# Fitting a minibinder to a TfoX N-terminal domain protein

The starting design is a helical minibinder of 92 residues, modelled against a TfoX N-terminal domain-containing protein from Actinomycetes.

Target: MTNDPNLTDRVRDALIAEESLREVSMFGGLSFMVNDKMVVNVRNNGDLLVRVAPERAPELLMRPGAAQAEMGHGRRMGDGWISVTAASVESSPQLDEWLDVAMQYNACSPPARPKSRRPRRNV

Starting design: SEMLERIEKLMRKNERHAQRFEEMVDPDDPEAQSLLDRYASLFAMMMQFEEALEKGDDNATEKDLNYLEREEEELVEEFIEFLEVDEDFFDQ

Predicted structure:
Amino acid sequence: MTNDPNLTDRVRDALIAEESLREVSMFGGLSFMVNDKMVVNVRNNGDLLVRVAPERAPELLMRPGAAQAEMGHGRRMGDGWISVTAASVESSPQLDEWLDVAMQYNACSPPARPKSRRPRRNV
Amino acid sequence: SEMLERIEKLMRKNERHAQRFEEMVDPDDPEAQSLLDRYASLFAMMMQFEEALEKGDDNATEKDLNYLEREEEELVEEFIEFLEVDEDFFDQ
């Protein structure tokens, strides 16, 4: 990770109160999962991938540093996946605005079953 | 490459399973929508893995692919349990 350990730590600290918080580390990036759904991913290049309500994507894409997330040549991620530059979230208020939007979407649907029934291990 | 073919097949499987689940559930059922969004989260990770492979990123390993394949299997098991259908309902 070339990395942004400060950004990763800042995201972790902002989400620490969530009882279901789980971190998944893969391919040099780190996904923060709440309710077994991705809230954000700190990408290997230091940018954020943010999960938001699909119907809010048009307005959120107008924010500084926001762009429709794209992966692989010619493949766009679906509506509600937004790439946010690390430069646009250097301050805590800037980061918190994105995390609040992501958590609002994450919290709007409960898990289909209780989390205590089958807790996942770290990978 | 073999891993690229495997992830592309897995992504198509994920999309097919999510589409079938969406067709069978009440769109206003928040628990069903939560499960569908867990599918969307897994698909996002699959896309990131596919991109890493296409770029030749050495951090994209078979261990990561095995994890994604297992997670897909677990989500199918959870959807089968949620819908109370036979385990082979999604076999094709």

The binder's second helix runs along the target's strands and loops. Its middle, from Ala44 to Phe49, meets the target's Phe27, Met38, Met71 and Trp81, while the binder's Asp37, Glu50 and Glu51 pair with target arginines. The third helix lies against the target's Val24, Met26, Phe27 and basic tail. Every structure here is computed, and every binding outcome is a prediction from a modelled interface, not a measurement.

## Trial 1

Does Asp37Glu damage the interface with the target?

Prediction: No, it likely benefits binding, and the change is kept. On the second helix, either acid forms a salt bridge with the target's Arg51, hydrogen-bonds to its Tyr105 and rests against its Lys37. Glutamate's extra carbon may let it reach these partners more comfortably. Elsewhere, the binder's Tyr67 gains a hydrogen bond to the target's Arg22.

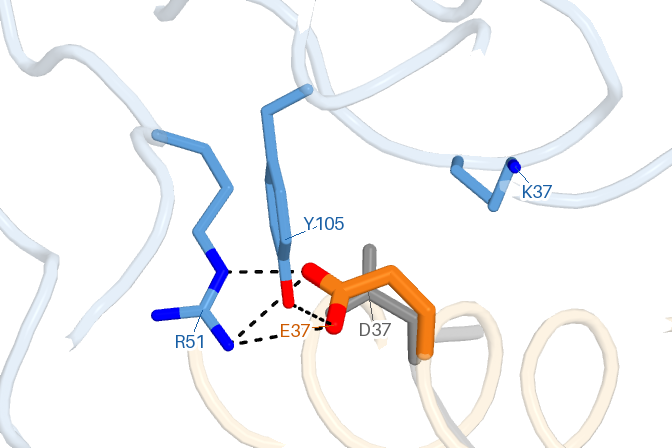
Asp37Glu beside Lys37, Arg51 and Tyr105, with the old side chain gray, the new one orange and target residues blue. In every panel, a dashed line is a polar contact in that particular model; the text follows the consensus of the predictions, so the two can differ.

## Trial 2

Is the Ser34Gly/Val85Leu/Asp86Pro variant a stronger binder than the best design so far?

Prediction: Yes, stronger, and all three changes carry forward. The binder's Ser34 hydrogen-bonds to the backbone of the target's Pro110, whereas glycine only grazes the target's Lys37 and Ser109. Binder loop positions 85 and 86 make no lasting contact before or after. The contacts do not explain the gain, and no single change can claim it.

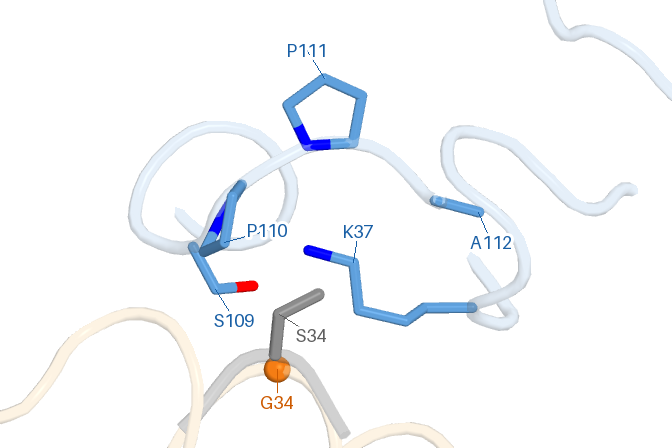
Ser34Gly near the target's Lys37, Ser109 and Pro110.

## Trial 3

What binding outcome should we expect from Asp64Asn?

Prediction: Likely much impaired, so aspartate stays. Both side chains lie on the third helix against the target's Met26 and Phe27. Farther off, the binder's Glu31 loses a salt bridge to the target's Arg113, and its Glu54 leaves the target's His73. Negative charge may matter against this arginine-rich target, but the local contacts offer no explanation.

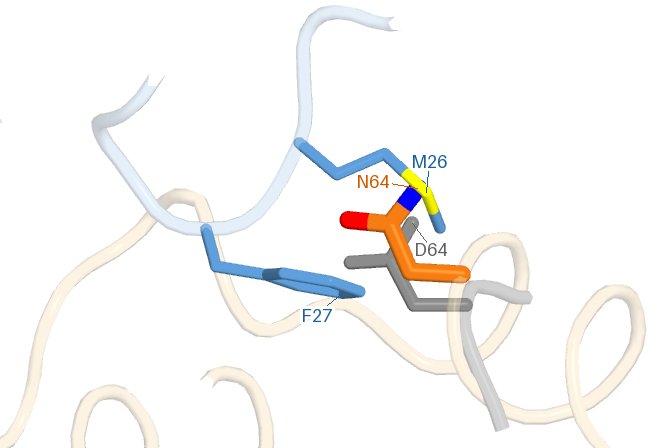
Asp64Asn beside the target's Met26 and Phe27.

## Trial 4

Is Gln48Met/Glu84Asp harmful or helpful?

Prediction: Helpful, apparently, and both changes are adopted. The binder's Gln48 sits against the target's Phe27 and Met71 and hydrogen-bonds to its Asn41. Methionine trades that bond for packing against Asn41 and also reaches the target's Leu49. A flexible, nonpolar side chain plausibly suits this greasy site. Binder position 84 stays clear of the target, though its contribution cannot be separated out.

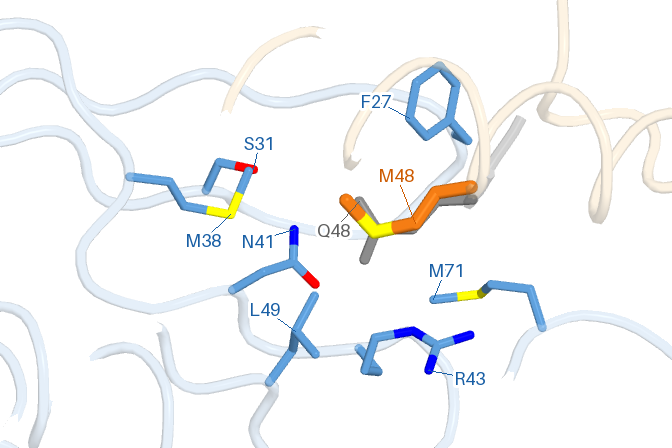
Gln48Met among the target's Phe27, Asn41, Leu49 and Met71.

## Trial 5

Gain, loss or no change from Gln33Asn/Glu51Val/Leu68Tyr?

Prediction: A large loss, and the variant is set aside. Valine at binder position 51 still touches the target's Met71 but gives up glutamate's salt bridge to Arg43 and hydrogen bond to the Gly72 backbone. Tyrosine at 68 only brushes the target's Met26, where leucine nestles. Position 33 skims the target's Ser109 either way. Lost polar bonds and looser packing could both contribute.

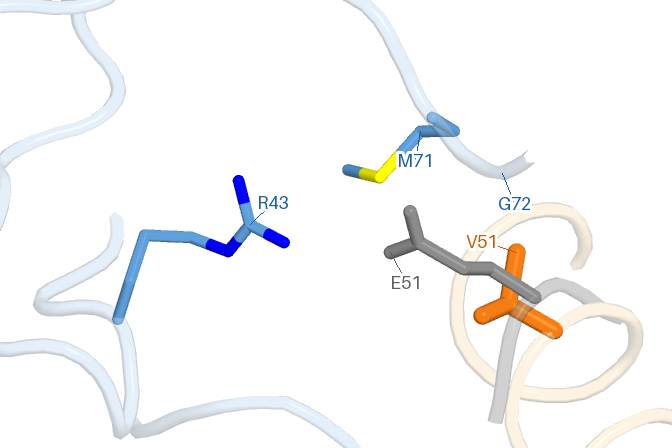
Glu51Val beside the target's Arg43, Met71 and Gly72.

## Trial 6

What is the verdict on Glu37Leu/Arg38Ile/Leu68Trp: a help, a hindrance or neither?

Prediction: A severe hindrance, and nothing is kept. The variant has no reliable placement on the target, so we can only consider what it gives up. Leucine cannot reproduce the bonds from the binder's Glu37 to the target's Arg51 and Tyr105. Isoleucine replaces an arginine lying against the target's Asp36 and Ala112, and tryptophan may be too bulky beside its Met26.

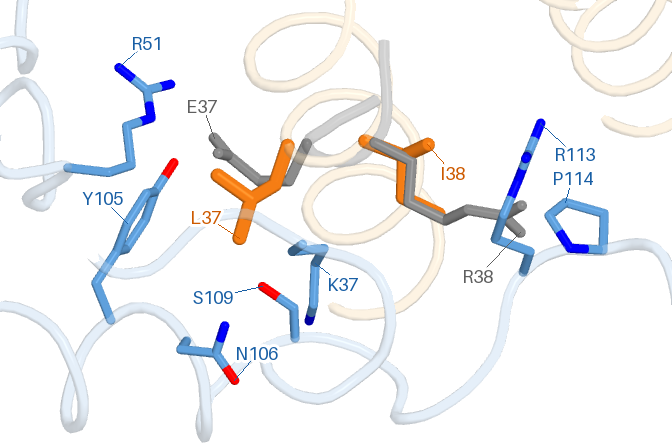
Glu37Leu/Arg38Ile with the target's Lys37, Arg51, Tyr105 and Arg113.

## Trial 7

Does Ala44Asn damage the interface?

Prediction: Yes, binding likely suffers badly, and alanine remains. The binder's Ala44, midway along the second helix, presses its methyl group against the target's Trp81. With asparagine, the model finds no convincing bound arrangement. A larger, polar group probably fits poorly in this close, hydrophobic spot.

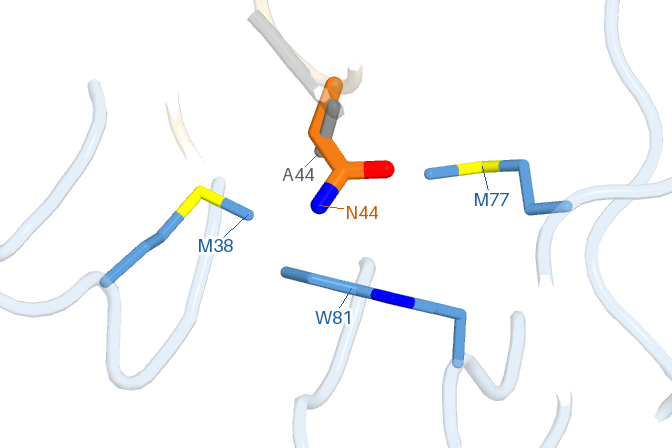
Ala44Asn near the target's Met38, Met77 and Trp81.

## Trial 8

Does Arg38Gln/Phe49Tyr/Glu51His make a stronger binder than the best design so far?

Prediction: No, about equivalent, and the changes are not taken up. Glutamine at binder position 38 keeps the target's Asp36 but loses its Ala112. Tyrosine meets the target's Phe27 as phenylalanine does. Histidine drops the salt bridge to the target's Arg43 while preserving the Met71 contact and Gly72 backbone bond. That salt bridge therefore seems dispensable, at least in this combination.

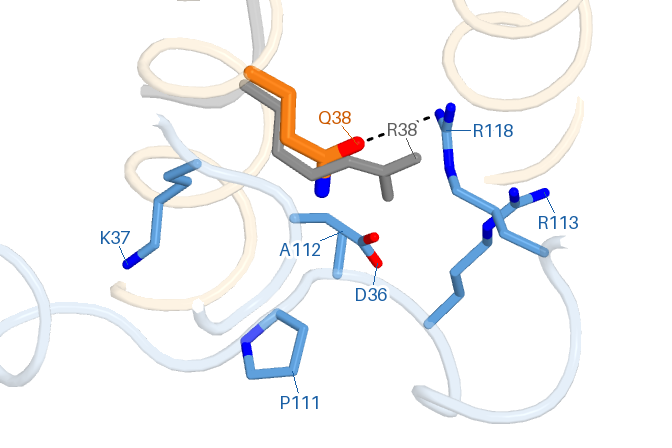
Arg38Gln near the target's Asp36, Lys37 and Ala112.

## Trial 9

How should we expect binding to fare with Ala44Met?

Prediction: Likely impaired, so the change is dropped. Where alanine touches only the target's Trp81, methionine also reaches its Met38, Leu49 and Met71. But the binder's Met47 loses the target's Arg75 and Met77, and its Met48 loses Leu49. The longer side chain appears to crowd its neighbors, so extra contacts need not mean a better fit.

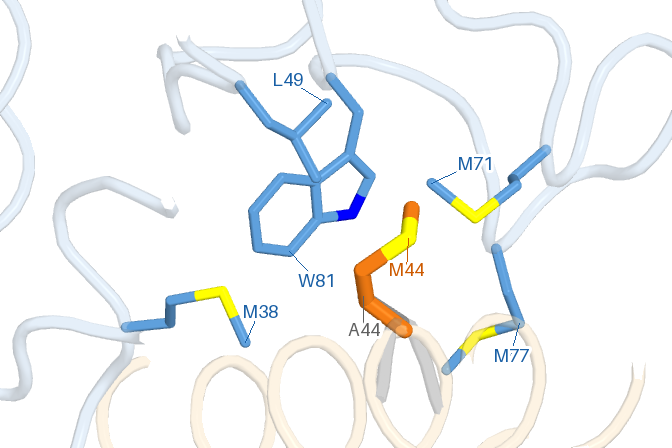
Ala44Met among the target's Met38, Leu49, Met71 and Trp81.

## Trial 10

Does Met45Pro harm or help?

Prediction: It apparently does great harm, and methionine stays. The binder's Met45 lies against the target's Met38, and the proline variant cannot be placed with confidence. Proline lacks the backbone hydrogen that a helix needs, so it probably distorts the main binding helix as well as removing a long hydrophobic side chain.

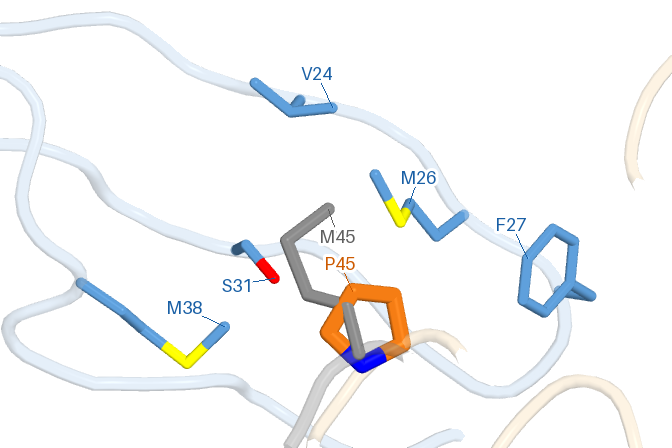
Met45Pro near the target's Val24, Met26 and Met38.

## Trial 11

Gain, loss or no change from Phe49Tyr/Glu50Asp/Asp64Lys?

Prediction: A heavy loss, and none carries forward. The binder's Tyr49 still meets the target's Phe27, and its Asp50 keeps the salt bridge to Arg75. Lysine at 64 retains the target's Phe27 but loses Met26, while the binder's Met48 slips off Phe27 and Leu49. The charge reversal is a reasonable suspect, since merely neutralizing Asp64 is predicted to be costly, but it is not isolated here.

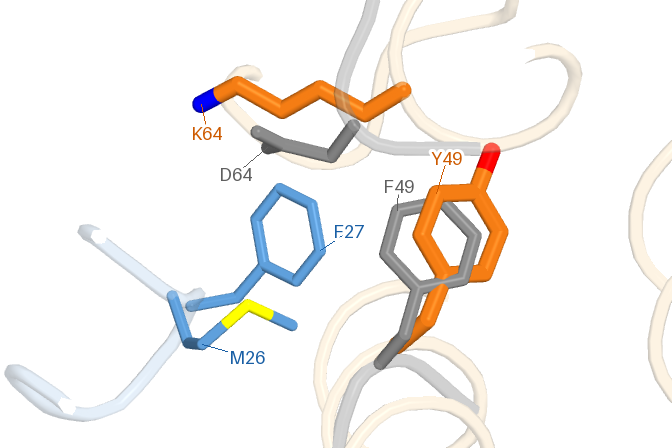
Asp64Lys and Phe49Tyr beside the target's Met26 and Phe27.

## Trial 12

Is Ala44Ile/Met47Gln/Glu77Leu a help, a hindrance or neither?

Prediction: A major hindrance, so it is discarded. Isoleucine at binder position 44 adds the target's Met77 to its Trp81 contact. Glutamine at 47 keeps the target's Met71 but loses Arg75 and Met77, and third-helix position 77 has no persistent contact either way. The binder's Met48 again loses the target's Leu49, which would fit crowding at 44, although blame may be shared.

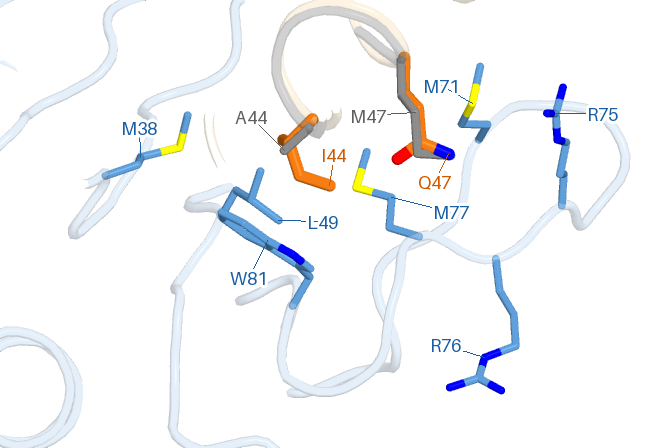
Met47Gln and Ala44Ile near the target's Met71, Arg75, Met77 and Trp81.

## Trial 13

Would Ser41Lys/Glu51Arg damage the interface?

Prediction: Yes, binding likely suffers greatly, and both are rejected. No dependable model of the complex emerges. The binder's small Ser41 hydrogen-bonds to the backbone of the target's Met38, where lysine may not fit. Arginine at binder position 51 would face the target's Arg43, turning attraction into repulsion. Either could be responsible.

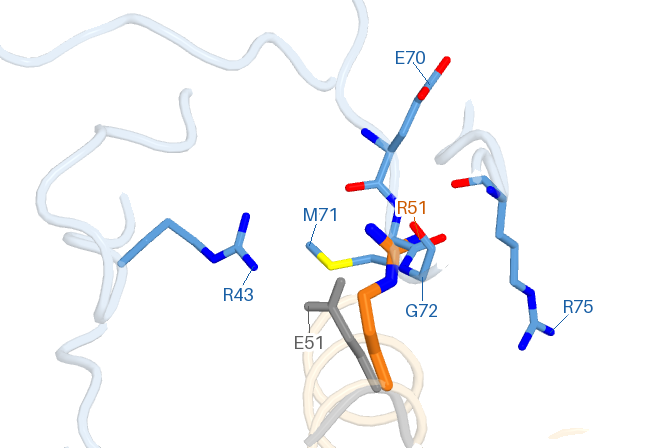
Glu51Arg, laid onto the earlier design's pose, near the target's Arg43, Met71 and Gly72.

## Trial 14

Is the Met47Glu variant stronger than the best design so far?

Prediction: No, roughly equivalent, and methionine is retained. Glutamate still lies against the target's Met71 and Met77, but loses contact with its Arg75 and forms no salt bridge. This second-helix position seems to tolerate a polar side chain, which suggests that Met47Gln alone may not account for trial 12.

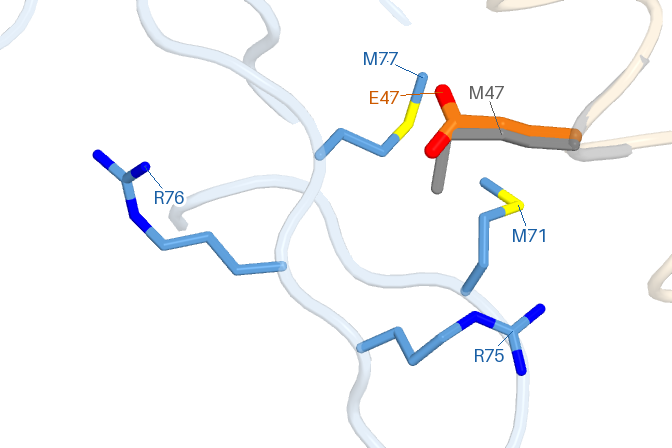
Met47Glu beside the target's Met71, Arg75 and Met77.

## Trial 15

What is the expected binding outcome of Leu68Met?

Prediction: Likely improved, and this becomes the best design so far. Both third-helix side chains rest on the target's Met26. Elsewhere, the binder's Met45 gains the target's Met33 and its Glu31 packs against Arg113, while its Pro30 and Asn59 lose some contact. Unbranched, flexible methionine may let the helices settle more snugly.

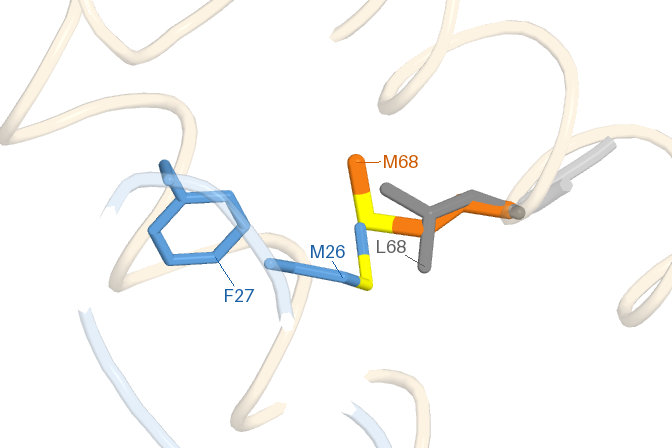
Leu68Met beside the target's Met26 and Phe27.

## Trial 16

Is Ala44Val/Met45Glu/Glu54Tyr harmful or helpful?

Prediction: Very harmful, apparently, so the design stays as it is. The binder's Met45 sits among the target's Val24, Met26, Met33 and Met38, whereas glutamate touches only Met26 and Phe27. Valine at 44 adds the target's Met38 and Met77, and tyrosine at 54 leans on the His73 that glutamate only grazes. The whole binder shifts, perhaps because both a charge and extra bulk enter the hydrophobic center.

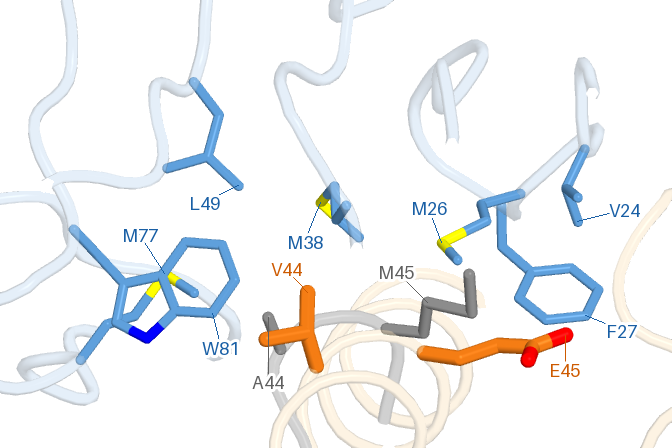
Met45Glu and Ala44Val near the target's Val24, Met26, Met38 and Trp81.

## Trial 17

Gain, loss or no change from Glu37Tyr/Ala60Ser/Glu78Gly?

Prediction: A steep loss, and all three are left behind. The binder's Tyr37 finds the target's Ser109 and Met38 backbone, but forfeits the Arg51 salt bridge and Tyr105 hydrogen bond. Loop position 60 skims the target's Phe27 either way. Glycine at 78 loses faint contact with the target's tail and may loosen the third helix. The missing acid at 37 is a plausible cause, though not isolated.

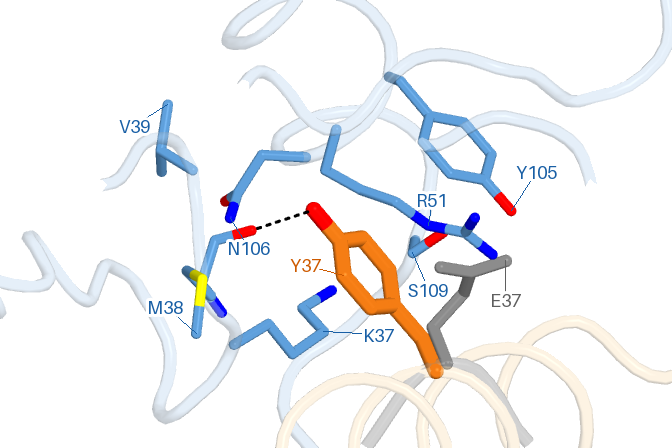
Glu37Tyr among the target's Met38, Arg51, Tyr105 and Ser109.

## Trial 18

What is the verdict on Arg38Ile/Tyr67Lys?

Prediction: A serious hindrance, and neither is kept. Isoleucine at binder position 38 holds the target's Ala112 but loses Asp36, which arginine and glutamine both reach. Lysine at 67 abandons tyrosine's contact with the target's Val24, and the binder's Met45 loses Val24 too. Losing this hydrophobic cover may matter, but the two effects cannot be separated.

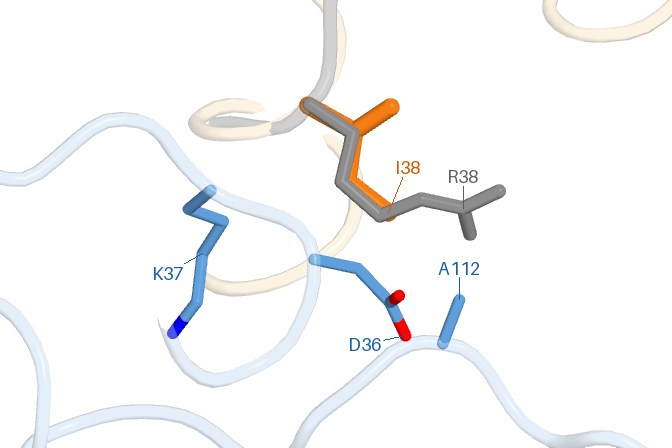
Arg38Ile beside the target's Asp36, Lys37 and Ala112.

## The resulting design

The best design overall comes from trial 15 and carries Ser34Gly/Asp37Glu/Gln48Met/Leu68Met/Glu84Asp/Val85Leu/Asp86Pro. It is predicted to bind far better than the start, with a confidently modelled interface.

Final design: SEMLERIEKLMRKNERHAQRFEEMVDPDDPEAQGLLERYASLFAMMMMFEEALEKGDDNATEKDLNYMEREEEELVEEFIEFLDLPEDFFDQ

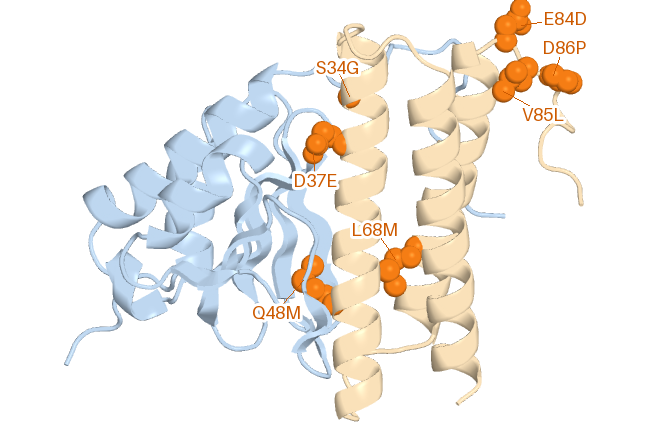
The final complex, with the target pale blue, the binder pale orange and side chains that differ from the start as orange spheres.

## What does this target want from a binder?

The predictions favor a hydrophobic center on an unbroken second helix. That means a small alanine at binder position 44 against the target's Trp81, methionine at 45 against its Val24, Met26, Met33 and Met38, and methionine at 48 by its Phe27, Leu49 and Met71. On the third helix, they favor methionine at 68 and, less certainly, tyrosine at 67.

Around that center, they favor the binder's Glu37 facing the target's Arg51 and Tyr105, and Asp64, whose importance the contacts leave unexplained. The binder's Ser41 and Glu51 bond to the target's backbone and look worth keeping. There appears to be latitude for glutamate at 47, and for glutamine at 38, tyrosine at 49 and histidine at 51 together.

The clearest things to avoid are anything larger than alanine at 44, proline at 45 and loss of the acid at 64. On evidence from combined changes only, the predictions also disfavor removing the acid at 37, isoleucine at 38, a charge at 45, aromatic rings at 68 and new positive charges facing this arginine-rich target.